Designing a minibinder against CheW

The target is the chemotaxis protein CheW from Euryarchaeota.

Target sequence: MTENDTQVIEFELNDKRYCVDLNYVAEIVDKGDLTQIPNTPSHIEGVMDLRGETTTIINPKIVFDLQNNTDGKRIIVFEGANQDSDDNIGWIVDEVHQVRQITEQEVDDPIKTENVKGVIKEDGDFVIWVEPPEVHSNQK

Starting binder: SNLTPDELEAILMAAAINVIMAGDNDRPIESLIESLREIGRPEYEAILRRAEAFLEAWRRARQ

Modelled complex:
Amino acid sequence: MTENDTQVIEFELNDKRYCVDLNYVAEIVDKGDLTQIPNTPSHIEGVMDLRGETTTIINPKIVFDLQNNTDGKRIIVFEGANQDSDDNIGWIVDEVHQVRQITEQEVDDPIKTENVKGVIKEDGDFVIWVEPPEVHSNQK
Amino acid sequence: SNLTPDELEAILMAAAINVIMAGDNDRPIESLIESLREIGRPEYEAILRRAEAFLEAWRRARQ
């Protein structure tokens, strides 16, 4: 374990780069056929059975009604924690890159929010380090 | 803070996705929108309107 190193997985949405702590990620799968659910909000693409657990698949790009609203190619499945149920949620993303390490020295925190841990600036580009919803919950 | 419009869009998308995952906790994106509105930069306006529209639709759908 490292004091300032965090393992993250990097992914893309609409040519923007994001990363999330690897310990929130249950698995990464290719986008396959999804089971559609009638009468759900448009951001719900469907569900997928993963090892006996139902995972709800969300298309993040529909959230903002972005013009380049094409189908993604990969799904990042997040582990539901602190709950008895299988509350796994997956995001359709355009691409997933390899696990990398990031350090606090790389991170700029221009806006304090629970959803974004910071911005990593790289060679004239940026990566948004995101925080999934608090799933550790109420331990105190 | 001097976020570019691209950075702002990416941050708000991340916040909106987190609302969907949390189900019940939309306070972080609401607080972020309010803070950015107080800054009042014209180049943020279109993106903030989209984020507000998302939040309103999300709250309505959960009734």

All structures and binding outcomes here are computational estimates, and none has been measured.

Problem: What does Leu3Val do in the binder's opening loop?

Solution: Predicted binding is essentially unchanged. The shorter side chain trades target Pro110 for Ile111, one nonpolar contact for another. The starting binder remains the working design.

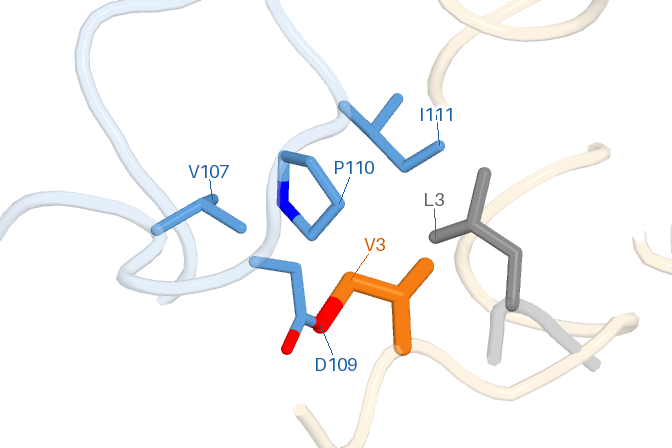
Leu3Val near target Pro110 and Ile111, with the old side chain gray, the new one orange and target residues blue. Each close-up shows one of several predicted models, with close polar atoms joined by dashes; the description keeps to bonds found in a majority of the models.

Problem: How does Glu7Asn in helix 1 fare?

Solution: Predicted binding is weaker, so Glu7 stays. Both side chains touch target Phe126, but neutral asparagine loses the salt bridge to target Lys121, the likely cost. Binder Asp6 and Ala10 also slip off Phe126.

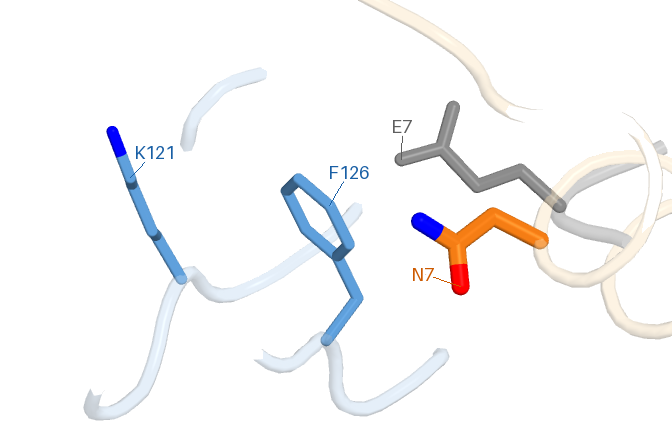
Glu7Asn with target Lys121 and Phe126.

Problem: What follows from Leu12Arg in helix 1?

Solution: Predicted binding is far weaker, and the variant is dropped. Leucine rests against target Phe64, whereas the arginine variant has no reliable placement. A charge probably suits this nonpolar spot poorly.

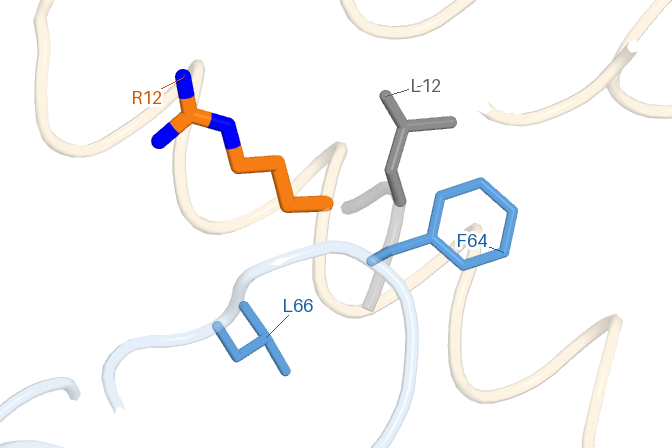
Leu12Arg with target Phe64 and Leu66.

Problem: And Leu12Lys at the same position?

Solution: Again predicted binding is much weaker, and the model cannot settle on a complex. Two different positive side chains give the same result, suggesting that leucine's hydrophobic character beside target Phe64 matters. Leu12 stays.

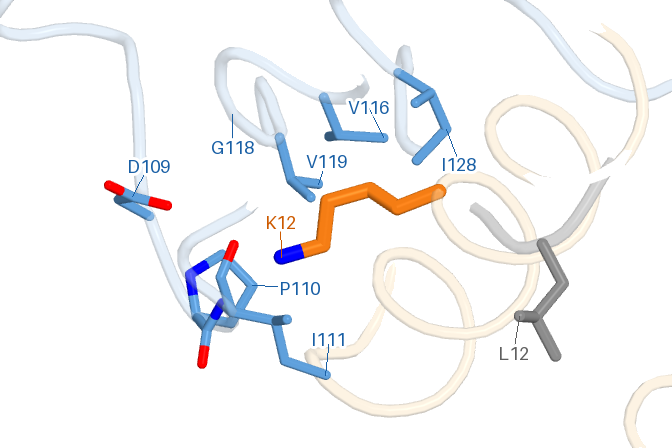
Leu12Lys overlaid on the working design's pose, with target Pro110, Ile111 and Val119.

Problem: What is the effect of Ala57Glu in helix 3?

Solution: Predicted binding hardly moves. Neither residue touches the target consistently, which may explain why the added charge is tolerated. The substitution is not kept.

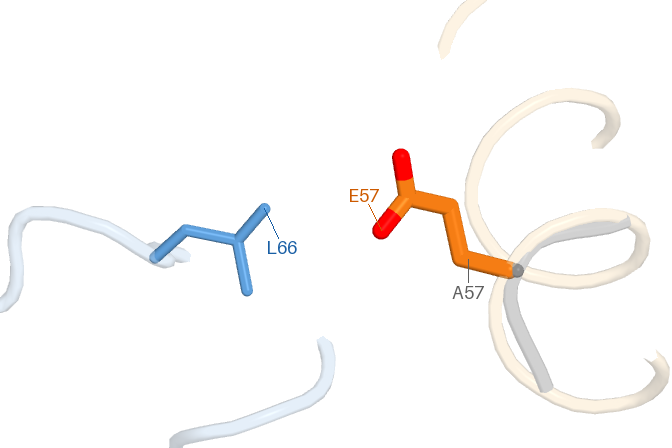
Ala57Glu near target Leu66, with the old binder overlaid on the new pose.

Problem: What does Leu3Phe do in the opening loop?

Solution: It leaves predicted binding about level, and Leu3 stays. The ring reaches target Ile111 and Val119 instead of Pro110, while binder Ile11 loses target Val116. This position appears to accept nonpolar side chains of several sizes.

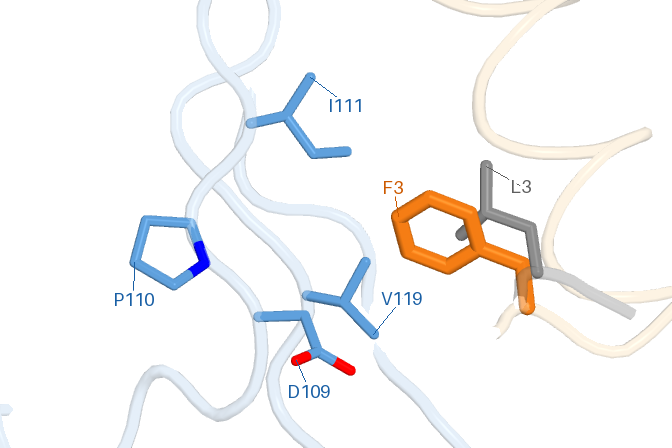
Leu3Phe with target Pro110, Ile111 and Val119.

Problem: How does Ile17Phe in helix 1 compare?

Solution: Predicted binding is similar, so the working design stands. Phenylalanine meets the same target residues as isoleucine, Pro60 and Trp91, and its extra bulk brings no evident benefit.

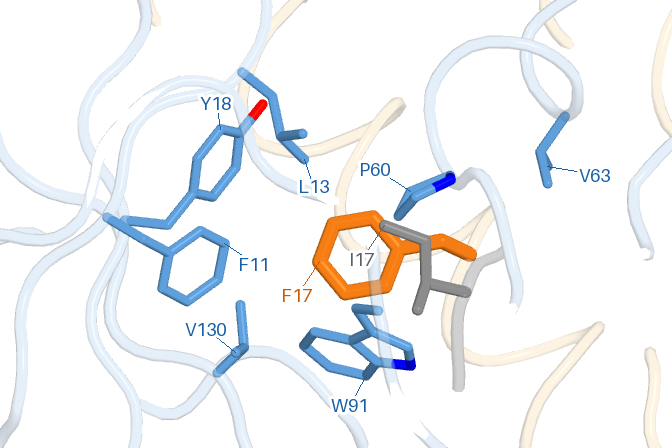
Ile17Phe with target Pro60, Val63 and Trp91.

Problem: What comes of Ile20Leu in helix 1?

Solution: Predicted binding is stronger, and this variant becomes the working design. Both isomers lie against target His43 and Val63, but binder Ala16 now reaches Val63 and binder Phe54 reaches target Phe64. Leucine branches farther from the backbone and favors helices, so it may seat this region better.

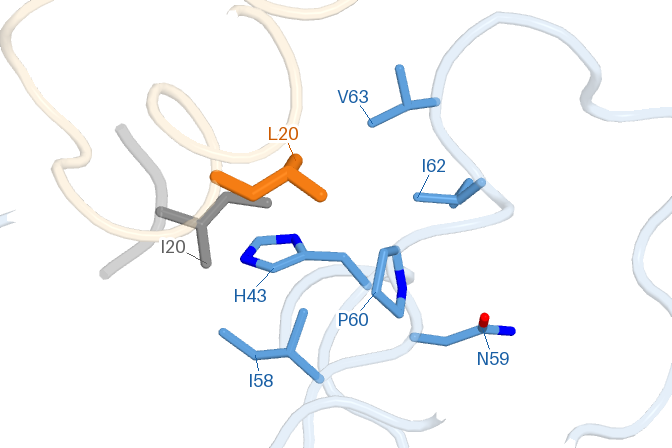
Ile20Leu with target His43, Pro60 and Val63.

Problem: With Leu20 in place, what does Met13Ile do in helix 1?

Solution: The substitution gives stronger predicted binding and is carried forward. In the working design methionine touches target Phe64; isoleucine touches both Phe64 and Leu66. Binder Arg50 also gains Phe64. A stiffer, branched side chain may fit this hydrophobic patch more snugly.

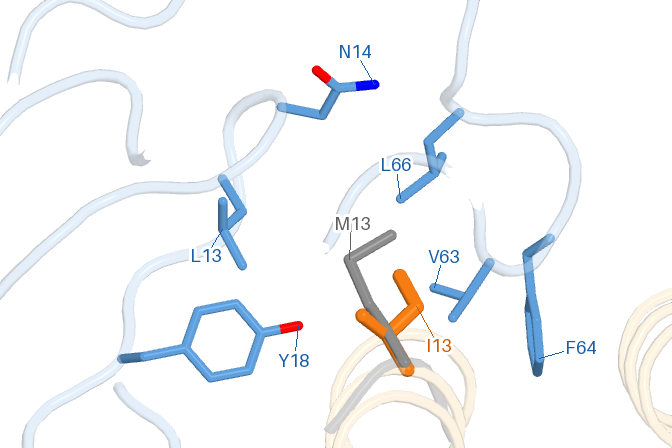
Met13Ile with target Leu13, Phe64 and Leu66.

Problem: How does Ile17Leu in helix 1 fare?

Solution: There is no clear change in predicted binding, and Ile17 stays. Leucine keeps target Pro60 and Trp91 but loses Val63, while binder Ile13 and Ala14 pick up target Tyr18. The gains and losses seem to cancel.

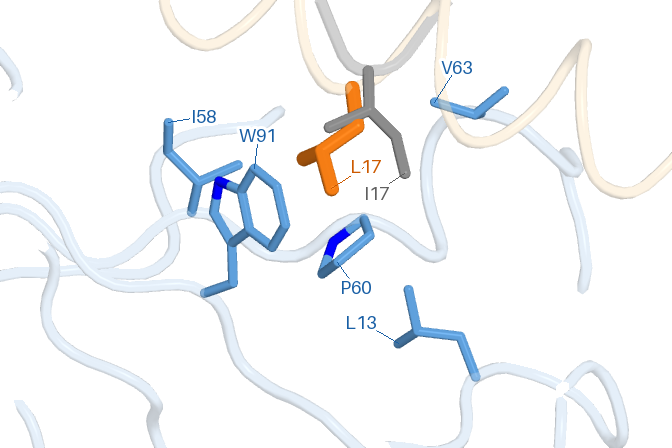
Ile17Leu with target Pro60, Val63 and Trp91.

Problem: What happens with Asp6Asn in helix 1?

Solution: Predicted binding holds steady, and Asp6 is retained. The salt bridge to target Lys16 becomes a hydrogen bond, and the contact with target Phe126 survives. A neutral polar partner seems sufficient here, in contrast to position 7.

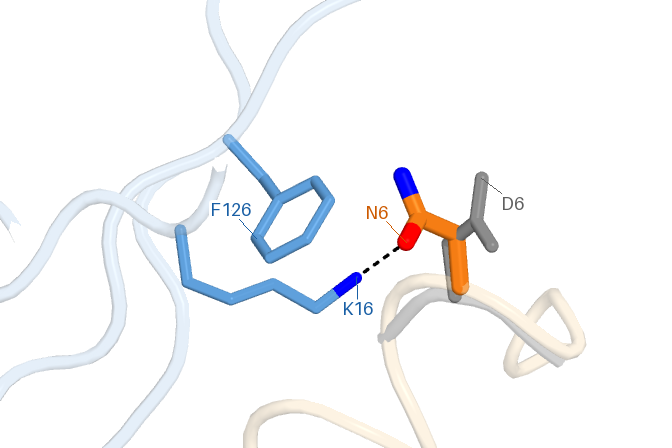
Asp6Asn with target Lys16 and Phe126.

Problem: What does Ala51Val do in helix 3?

Solution: The variant has weaker predicted binding and is set aside. Alanine touches target Phe64, but valine makes no lasting target contact, and binder Leu12, Ala16 and Arg50 lose their packing against that ring too. The added bulk probably disturbs the close fit around it.

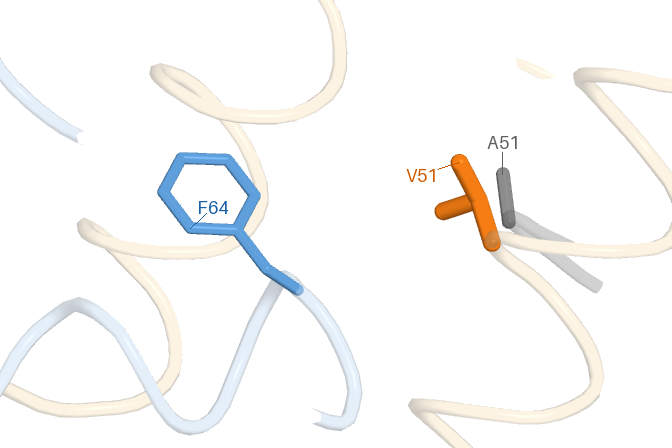
Ala51Val with target Phe64.

Problem: What is the effect of Ser1Arg at the binder's N-terminus?

Solution: Predicted binding is weaker, so Ser1 stays. Arginine keeps serine's contact with target Pro110 and adds a salt bridge to target Asp108, but it also sits near positively charged target Lys121. That repulsion, along with binder Ala16 and Leu32 losing target Val63 and Ile111 respectively, may outweigh the new pairing.

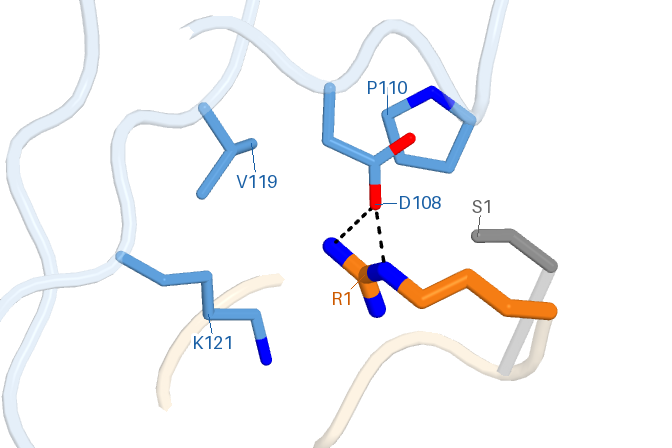
Ser1Arg with target Asp108, Pro110 and Lys121.

Problem: How does Ala16Lys in helix 1 compare?

Solution: Predicted binding is stronger, and the substitution joins the working design. Alanine touches target Val63 and Phe64; lysine touches only Val63, presumably through its hydrocarbon stem. Elsewhere, binder Met21 gains target Ile58 and binder Arg27 gains target Glu114, though binder Glu9 loses its salt bridge to the target's Lys16. These contacts do not clearly explain the gain.

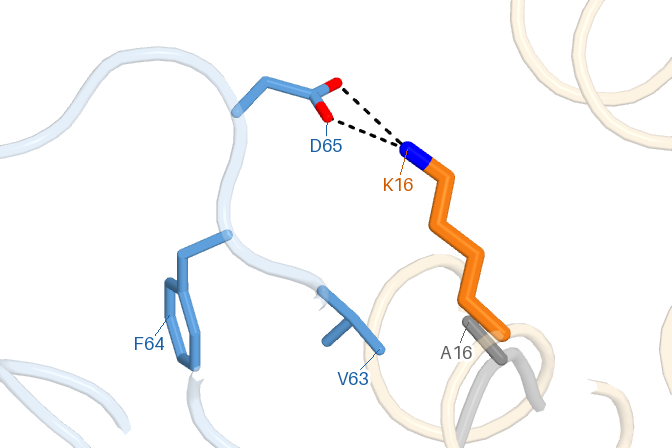
Ala16Lys with target Val63, Phe64 and Asp65.

Problem: What follows from Ala14Pro in helix 1?

Solution: Predicted binding is far weaker, and Ala14 stays. Alanine's backbone forms a hydrogen bond with target Asn115, while the proline variant yields no trustworthy complex. Proline lacks a backbone amide hydrogen and probably distorts the main binding helix.

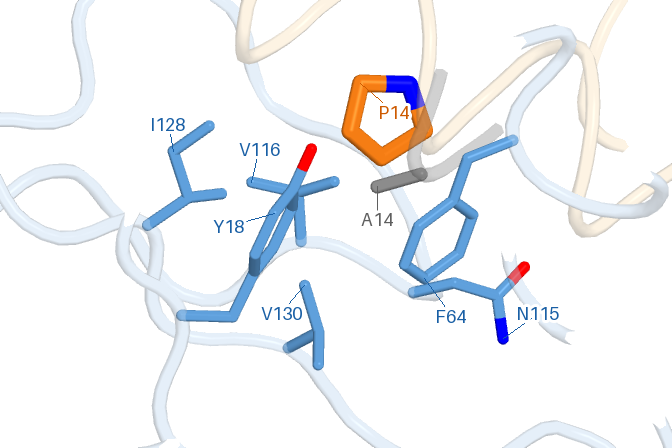
Ala14Pro with target Tyr18, Asn115 and Val116.

Problem: What does Asn18Leu do in helix 1?

Solution: It makes predicted binding stronger and is carried forward. Asparagine lies against target Asn115 and Pro133; leucine keeps Asn115 and trades Pro133 for Trp91. Binder Met21 also gains target Phe78 and Ile89. A nonpolar side chain plausibly suits this aromatic neighborhood, even though binder Ala14 loses its hydrogen bond.

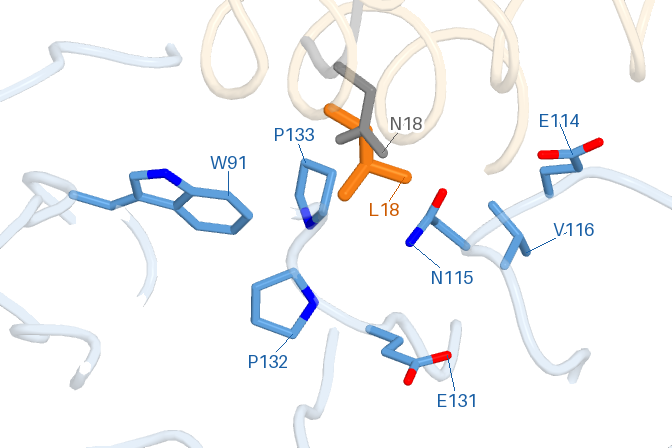
Asn18Leu with target Trp91, Asn115 and Pro133.

Problem: How does Arg27Leu in helix 2 fare?

Solution: Predicted binding is much the same, and Arg27 stays. Leucine still touches target Glu114 but cannot form arginine's salt bridge with it, so that charge pair appears to contribute little.

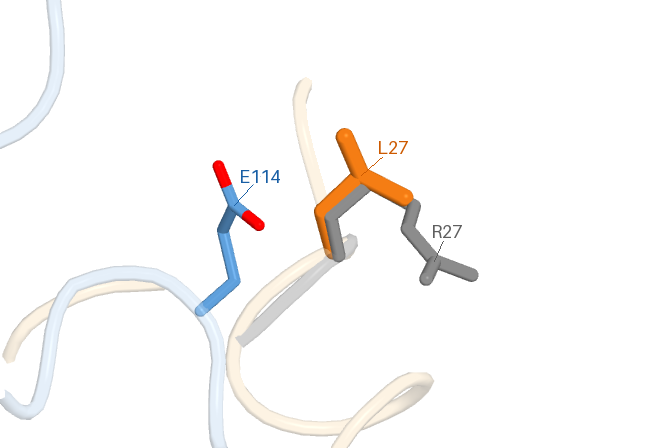
Arg27Leu with target Glu114.

Problem: What comes of Leu32Glu in helix 2?

Solution: Predicted binding is much weaker, so Leu32 stays. Leucine rests on target Thr113, and with glutamate the binder has no dependable docked position. The charge may be poorly accommodated against this target loop, or may unsettle the binder's own helical packing.

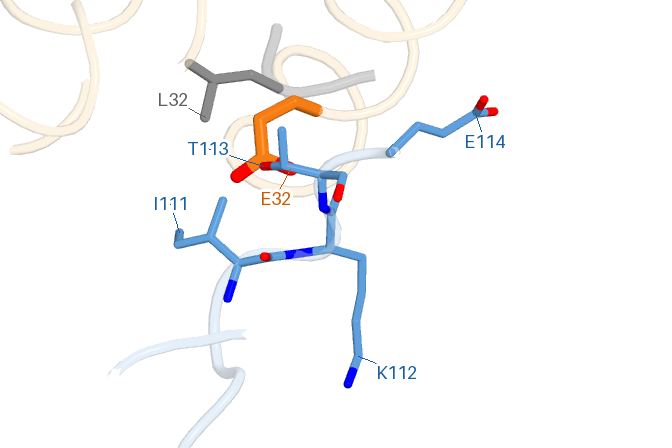
Leu32Glu overlaid on the working design's pose, with target Ile111, Thr113 and Glu114.

The best design combines Ile20Leu, Met13Ile, Ala16Lys and Asn18Leu, all in helix 1. Its modelled interface is confident, and its predicted binding is far stronger than the starting binder's.

Final binder: SNLTPDELEAILIAAKILVLMAGDNDRPIESLIESLREIGRPEYEAILRRAEAFLEAWRRARQ

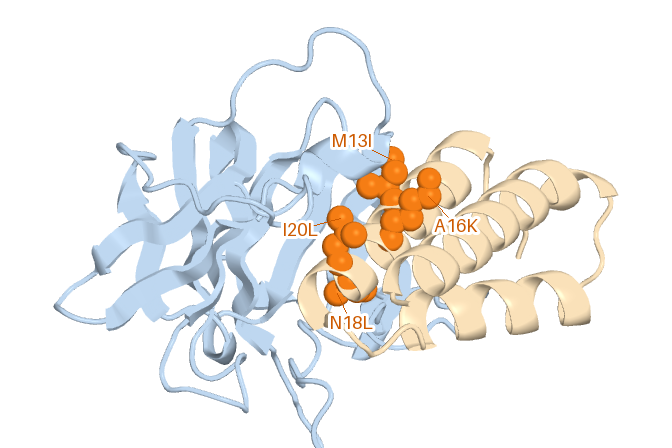
The final complex, with the target pale blue, the binder pale orange and the side chains that differ from the start as orange spheres.

For CheW, the predictions favor an unbroken helix 1 presenting a largely hydrophobic face. They favor isoleucine at binder position 13 against target Phe64, leucine at 20 against target His43 and Val63, and leucine at 18 beside target Trp91. Position 17 accepts isoleucine, leucine or phenylalanine against target Pro60 and Trp91, while binder Met21, never varied, reaches target Ile58, Phe78 and Ile89. Lysine is preferred to alanine at 16, for reasons that remain unclear.

Among the charge pairs, the predictions favor keeping binder Glu7 opposite target Lys121, whereas the salt bridges from binder positions 6 and 27 appear dispensable. They also favor leucine at 12 and 32 and a small alanine at 51. The changes to avoid, by these predictions, are a positive charge at 12, glutamate at 32, proline at 14, added bulk at 51, and an N-terminal arginine near target Lys121.